Student: The target is a NIPSNAP domain-containing protein from Actinomycetes.

Target sequence: MLAELRTYTLTADGREPMLRQFEEVSRPIFADIGIVVHGPWLRSLKKGEVFVYVAEFDSPDDRDAKWAAFREHPDWVQAQAREAASGSPGPIAAMETVELSR

Starting nanobody sequence: QVQLVESGGGLVQPGGSLRLSCAASGFTFSGSIMTWVRQAPGKGPEWIATINLDGSANYDDSTKGRFTISRDNAKNTLYLQMTSLKPEDTALYYCAKPPPYAIDPREINFPYRGPGTQVTVSS

Predicted starting complex, target first:
Amino acid sequence: MLAELRTYTLTADGREPMLRQFEEVSRPIFADIGIVVHGPWLRSLKKGEVFVYVAEFDSPDDRDAKWAAFREHPDWVQAQAREAASGSPGPIAAMETVELSR
Amino acid sequence: QVQLVESGGGLVQPGGSLRLSCAASGFTFSGSIMTWVRQAPGKGPEWIATINLDGSANYDDSTKGRFTISRDNAKNTLYLQMTSLKPEDTALYYCAKPPPYAIDPREINFPYRGPGTQVTVSS
């Protein structure tokens, strides 16, 4: 079993757009593909908020296949096209992914 | 419309150095995370590095310590300084703008990318 700790530092106004995108777009796709996700959690800091979730996979090959499926999922592609058309730079100021194993 | 144009590639001997540039237009460069990716013939795309809005960066382990990503927001330009080049670094190098809600900085399917610049490391 493999997990990824996914950490996103948000822009000043990024909390609500990030939560909305996660719950309305990402989470249904996680469920459709079968990516087990824990969270999200937020921590407020002076320079912005940190948004965190954990994704679980059976193996490195399972992770790579499932992330590939996520990135090509029609609902994800459509959502990203809508956000790109809006001209918004988006809510993410920094991102980090750490692989965890047991 | 988003435009990214890479330059600075070429033929270099093993151990050599190159600095790649990526000229950006059509979006607020300083408000976007930026990424370098490479693709060798017959292989899939390989993530190299991502630079955050504050200038901090994340690197793939295979190039960490040899490659440095940087940005000049006043010139709307992204850079990749490469040193200690090896034949296995031979690839097409391109910069990419991830989508606004990028889920993984190691994204290999980039809707906004340049045509790339070829780096060939050969004696």

Tutor: All the structures, and every verdict on whether a change strengthens, weakens or maintains binding, are computed rather than measured.

Student: Numbering each chain sequentially, what does I103->L do in the binder's CDR3?

Tutor: The mutant ranks higher and becomes the best design so far. Both residues hydrogen-bond through their backbone to the target's R6 and Y8. Isoleucine lies against target W67, F70 and W76, whereas leucine meets Y8, F22 and W76. Branching farther from the backbone may suit this aromatic pocket. Elsewhere, binder Y101 gains a backbone hydrogen bond to target Q80, and binder R106 switches its salt bridge from target E4 to D64.

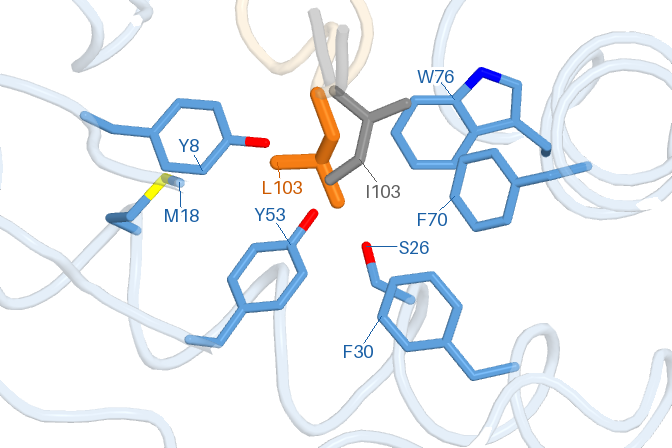
I103->L, with the old side chain in gray, the new one in orange, and target residues including Y8, F70 and W76 in blue. Here and below, any dashes link polar atoms that lie close in one sampled model; a bond that most other predictions lack is treated as absent in the text.

Student: What about P98->L, P100->K and N109->D together in CDR3?

Tutor: This is a far better predicted binder, and all three replacements carry forward. Binder P100 rested on target E83 and A84. Lysine extends along E83 and the target loop from S88 to G90, hydrogen-bonding to S86 and the backbones of E83 and S88. Binder L98 only grazes target M95, and D109 loses asparagine's hydrogen bond to the target's R71 backbone. The loop contacts may help, as may removing rigid prolines, but no single replacement can take the credit.

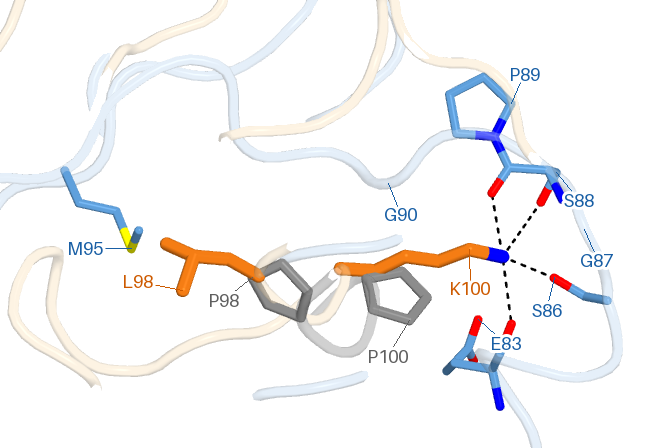
P100->K and P98->L, with target E83, the S86 to G90 loop and M95.

Student: How does A102->L in CDR3 fare?

Tutor: It ranks far lower, so alanine stays. Either side chain touches target M95, but the neighbors shift: binder L103 loses target W67 while gaining a backbone hydrogen bond to Y53, and binder D104 loses its hydrogen bond to target T97. Extra bulk here may disturb how the loop sits.

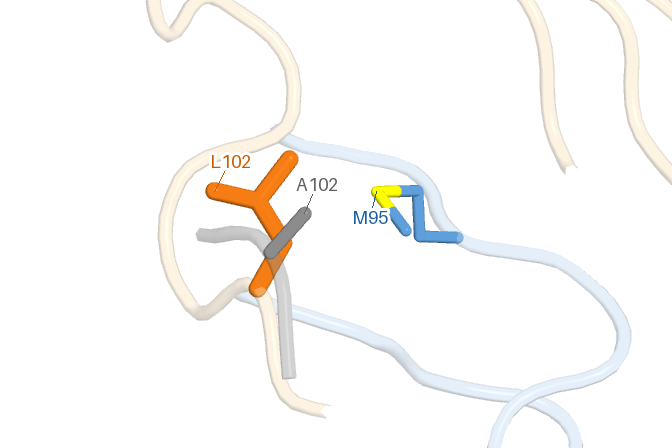
A102->L beside target M95.

Student: And I33->L in CDR1 with K100->Q in CDR3?

Tutor: The pair underperforms in silico and is dropped. Leucine keeps isoleucine's contacts with target I92, A93 and M95. Glutamine preserves much of lysine's hydrogen bonding, though it lacks the charge and no longer packs against target S88. Such similar contacts do not clearly explain the decline.

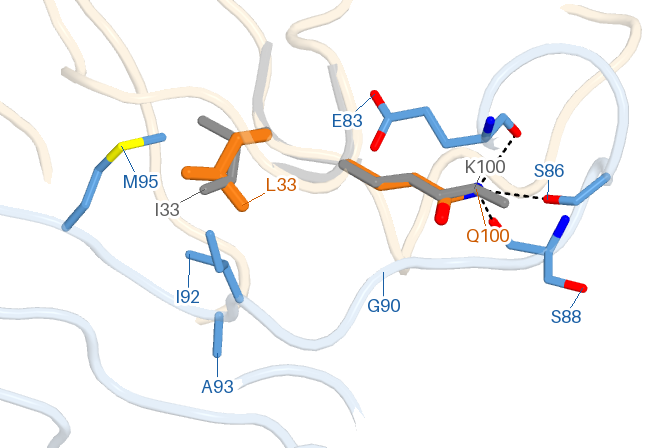
K100->Q and I33->L, with target residues including E83, S88, I92 and M95.

Student: What happens with L103->I and R106->G in CDR3?

Tutor: They are predicted to destabilize the complex greatly, and neither is kept. Leucine in the best design so far contacts target W67, F70, R71 and W76; isoleucine gives up R71 and reaches S26 and F30. Binder R106 only brushed target T97, and glycine has no lasting contact. The result agrees with the earlier preference for leucine, although glycine could also loosen the loop.

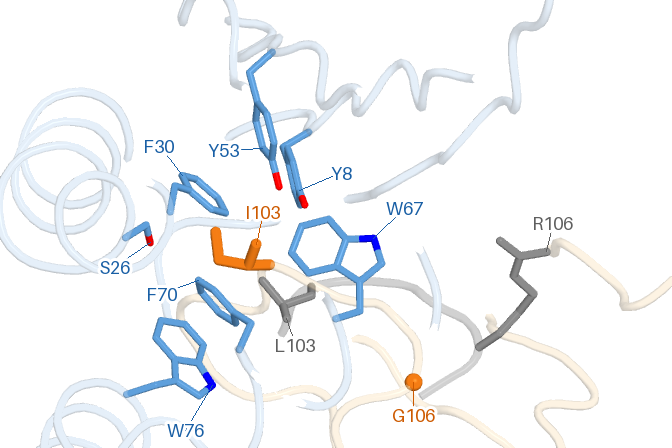
L103->I and R106->G, with target residues including S26, F30, W67 and W76.

Student: What comes of S32->F in CDR1 and N52->F in CDR2?

Tutor: This mutant outperforms the best design so far in silico and takes its place. Binder S32 had no stable partner, but phenylalanine lies on target G87, S88 and P89. Binder F52 covers target A94 and M95, where asparagine packed only against A94. Binder K100 also gains a salt bridge to target E83. Both rings plausibly bury exposed surface, though their contributions cannot be separated here.

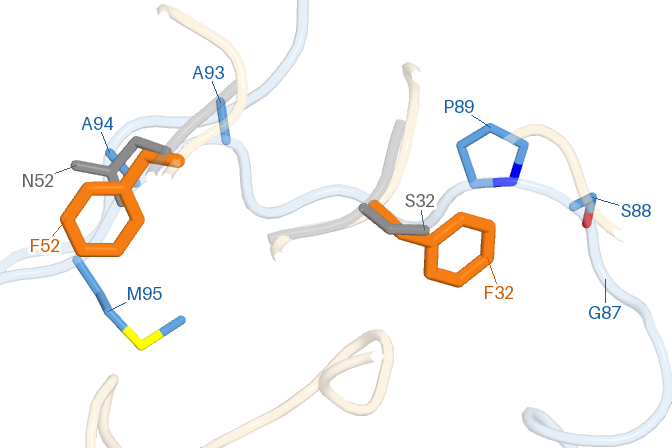
N52->F and S32->F, with target G87 to P89 and A93 to M95.

Student: How about K100->S with A102->M in CDR3?

Tutor: That gives a much poorer predicted binder, which is set aside. Serine hydrogen-bonds to target E83 but loses lysine's salt bridge and most of its loop contacts. Methionine pushes in among target Y8, F22, Y53 and W76, whereas alanine made only glancing contacts. As with leucine, bulk at binder position 102 may be the trouble, but this mutant does not isolate it.

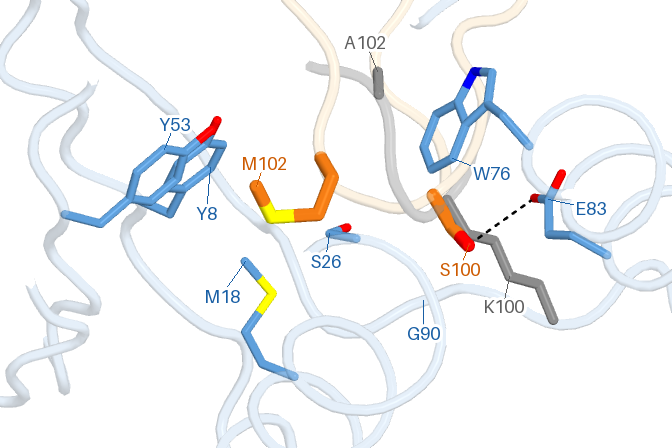
K100->S and A102->M, with target residues including Y8, Y53, W76 and E83.

Student: What does P105->N do in CDR3?

Tutor: It is predicted to be harmless but brings no gain, so it is not adopted. Asparagine rests against target M95 just as proline does, which suggests that the loop does not depend on proline's rigid ring here.

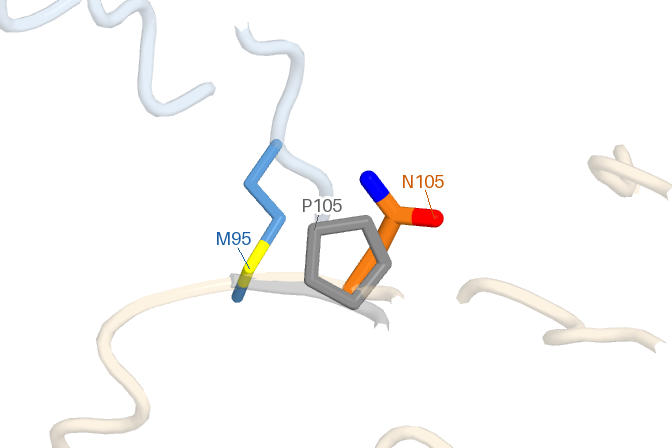
P105->N next to target M95.

Student: And N58->D in CDR2, with Y101->F and E107->D in CDR3?

Tutor: The mutant ranks about the same, and the best design so far stands. Phenylalanine keeps tyrosine's contacts with target M18, Q21, E83 and P91, so the hydroxyl looks dispensable. The shorter binder D107 retains the salt bridge to target R71 without packing against it. Binder position 58 loses only a faint touch on target M95.

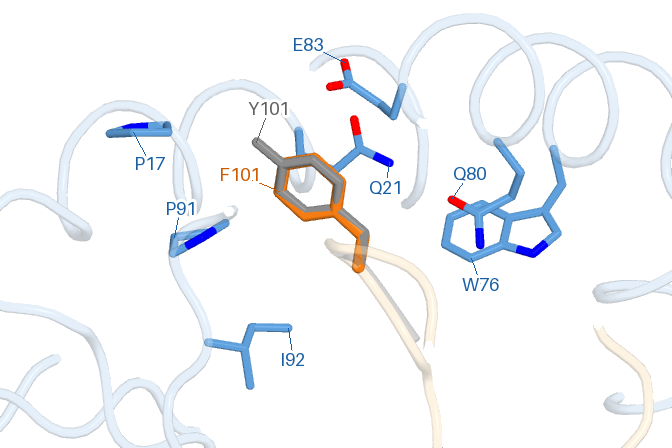
Y101->F among target residues including Q21, E83 and P91.

Student: What is the effect of I33->Y in CDR1?

Tutor: It is predicted to be very harmful, so isoleucine remains. Isoleucine sits on target I92 and A93; tyrosine contacts I92 and M95 and hydrogen-bonds to the I92 backbone. Meanwhile, binder Y101 loses target M18, and binder L103 loses target W67 and R71. The larger ring may nudge CDR3 out of place, at a cost the new hydrogen bond cannot repay.

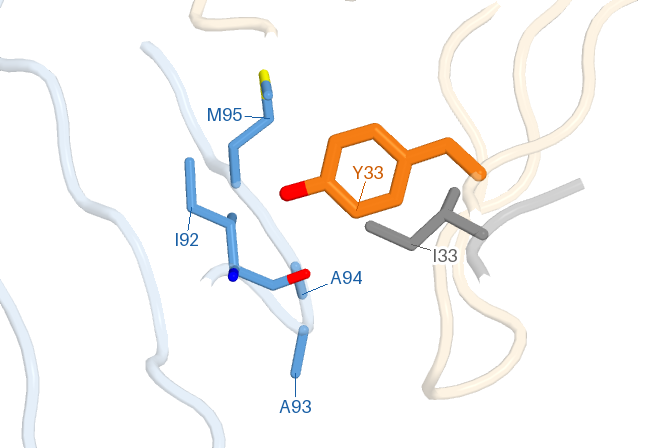
I33->Y alongside target I92, A93, A94 and M95.

Student: How do L98->V and A102->L in CDR3 fare together?

Tutor: They rank lower, and both are discarded. Valine loses binder L98's marginal contact with target M95, while the new L102 settles against that methionine. Binder Y101 and L103 lose target M18 and R71 respectively, again suggesting that a larger residue between them unsettles their packing.

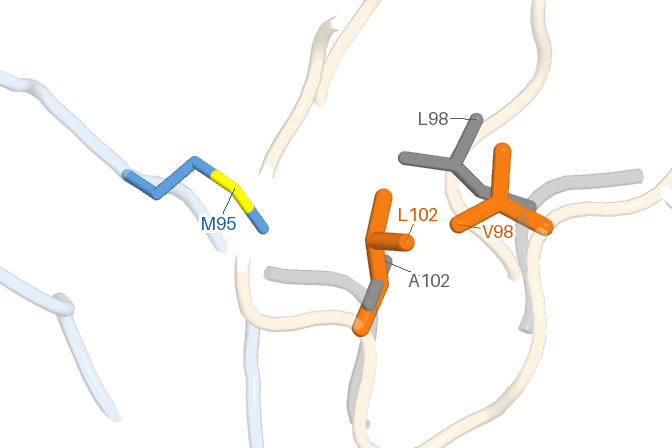
A102->L and L98->V near target M95.

Student: What about F32->A in CDR1 with L103->G in CDR3?

Tutor: This mutant underperforms badly in silico and goes no further. Alanine loses the ring's hold on target G87, S88 and P89. Glycine keeps the backbone hydrogen bonds to target R6 and Y8 but has no side chain for W67, F70, R71 and W76. Those bonds apparently cannot make up for stripping nonpolar packing from both sites.

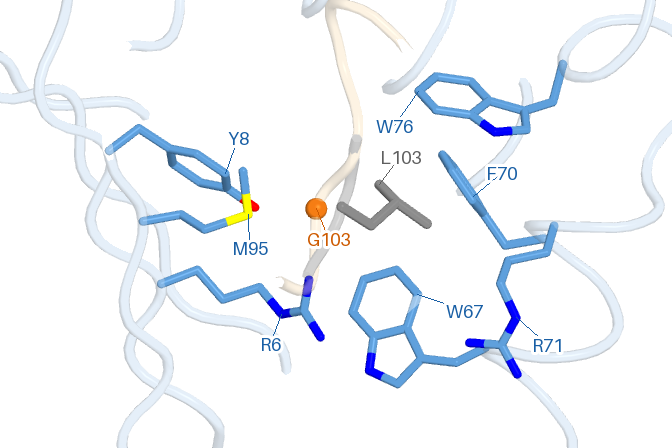
L103->G, with target residues including R6, Y8, W67, F70 and W76.

Student: What follows from K100->P, A102->L and E107->D in CDR3?

Tutor: Predicted binding falls sharply, so none is retained. Proline touches only target E83, losing lysine's salt bridge and hydrogen bonds. Binder L102 merely skims target Y8 and I92, and binder D107 keeps glutamate's interactions with target R71. It is tempting to blame the lost lysine contacts, but A102->L was already very harmful alone in the predictions.

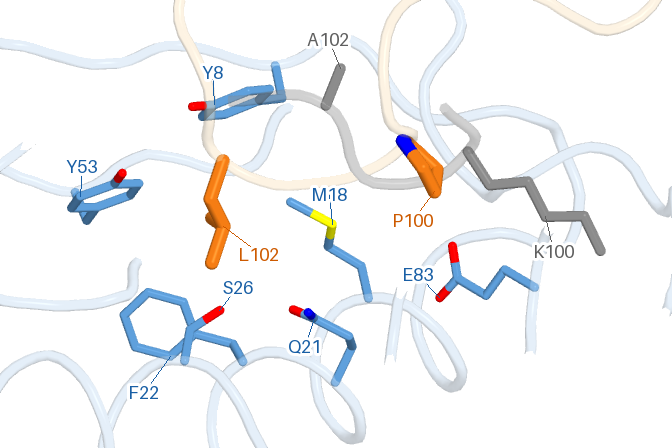
K100->P and A102->L, with target residues including Y8, F22, Y53 and E83.

Student: And F32->N in CDR1, with L103->M and E107->W in CDR3?

Tutor: The ranking is essentially unchanged, and the mutant is not taken up. Asparagine loses phenylalanine's contact with the target loop. Methionine fills leucine's pocket, keeping target W67, F70 and W76 and reaching F30 and Y53. Tryptophan trades the salt bridge to target R71 for packing across W67, F70 and R71. New nonpolar contacts may offset the losses, so the replacements need not each be neutral.

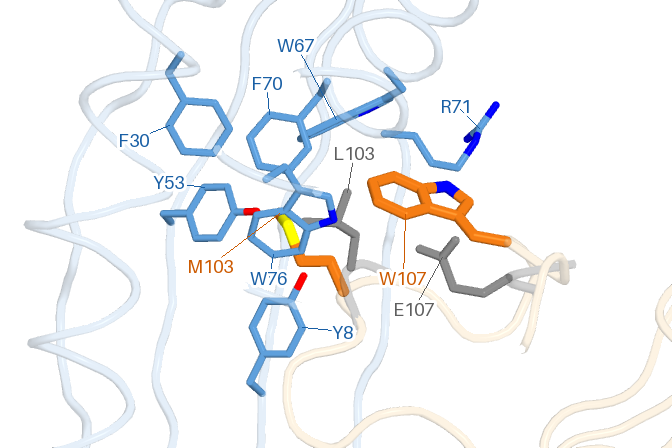
L103->M and E107->W, with target residues including F30, W67, F70 and R71.

Student: How does K100->P with P105->Y in CDR3 turn out?

Tutor: The pair is predicted to stabilize the complex, and it becomes the best design so far. Proline again keeps only a contact with target E83, giving up lysine's polar network. Tyrosine lies on target M95, as binder P105 did. An aromatic ring can pair well with methionine, and proline at 100 may stiffen the loop, but the contacts alone do not explain the gain. Lysine's network is evidently dispensable in this setting.

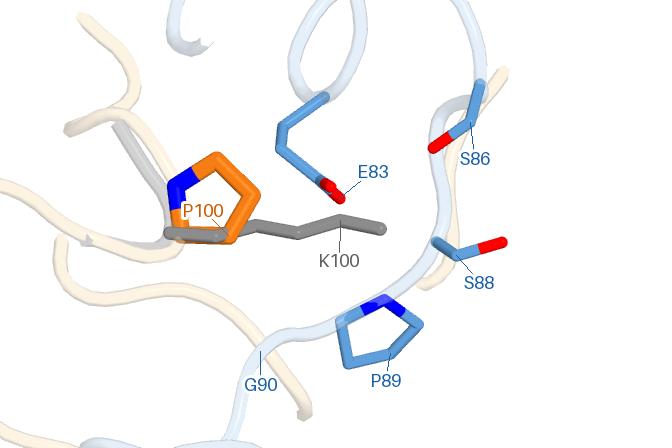
K100->P, with target E83, S86, S88, P89 and G90.

Student: What do T28->R in CDR1 and F52->I in CDR2 do?

Tutor: They make a poorer predicted binder and are left out. Arginine, like threonine, hardly reaches target P89. Isoleucine keeps target A94 but loses phenylalanine's contact with M95, and binder I33 loses target I92. Reduced coverage of this strand is a plausible cause, though an effect of arginine cannot be excluded.

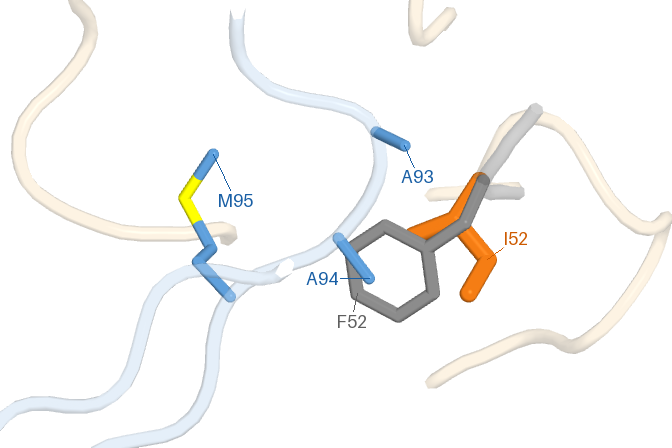
F52->I beside target A93, A94 and M95.

Student: What about Y101->R in CDR3?

Tutor: It ranks lower, so tyrosine stays. Arginine forms a salt bridge with target E83 and still touches Q21, but loses M18 and P91. Since phenylalanine preserved those contacts, the site seems to favor an aromatic ring over a complementary charge.

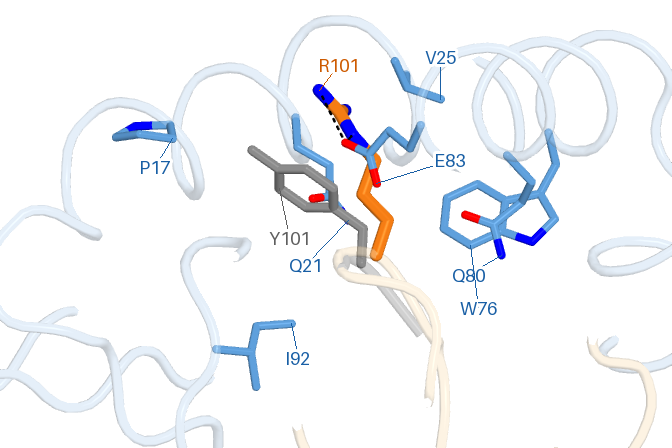
Y101->R among target residues including Q21, Q80 and E83.

Student: Which design is best overall?

Tutor: It is the one carrying S32->F, N52->F, P98->L, I103->L, P105->Y and N109->D, with position 100 back to its original proline. It ranks far above the start, and its interface is predicted with confidence.

Final sequence: QVQLVESGGGLVQPGGSLRLSCAASGFTFSGFIMTWVRQAPGKGPEWIATIFLDGSANYDDSTKGRFTISRDNAKNTLYLQMTSLKPEDTALYYCAKLPPYALDYREIDFPYRGPGTQVTVSS

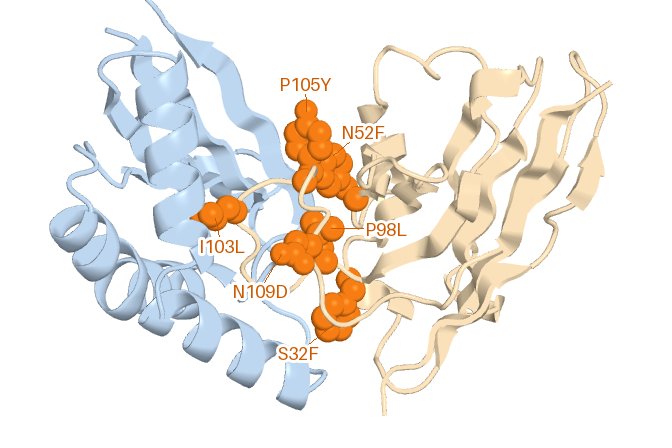
The whole final complex, with the target in pale blue, the binder in pale orange and side chains that differ from the start as orange spheres.

Student: So what does this target want from a binder?

Tutor: The predictions favor a CDR3 that places a nonpolar side chain at 103 against target W67, F70 and W76, with its backbone bonded to R6 and Y8. Leucine is preferred to isoleucine, and methionine appears tolerable in combination. They also favor an aromatic ring at binder 101 against target M18 and P91, and a small alanine at binder 102. Binder 107 can meet target R71 with an acid or possibly tryptophan. Proline at binder 100 does well together with tyrosine at 105, which lies on target M95.

Outside CDR3, the favored design lays binder F32 on the target's G87 to P89 loop. Binder I33, F52 and L53 cover target I92 to M95, with L53 bonded backbone to backbone with target A93.

The predictions argue against enlarging binder 102, putting tyrosine at 33 or arginine at 101, and stripping the side chains from 32 and 103 together. Overall, they favor well-fitted nonpolar packing over extra hydrogen bonds or salt bridges gained at its expense.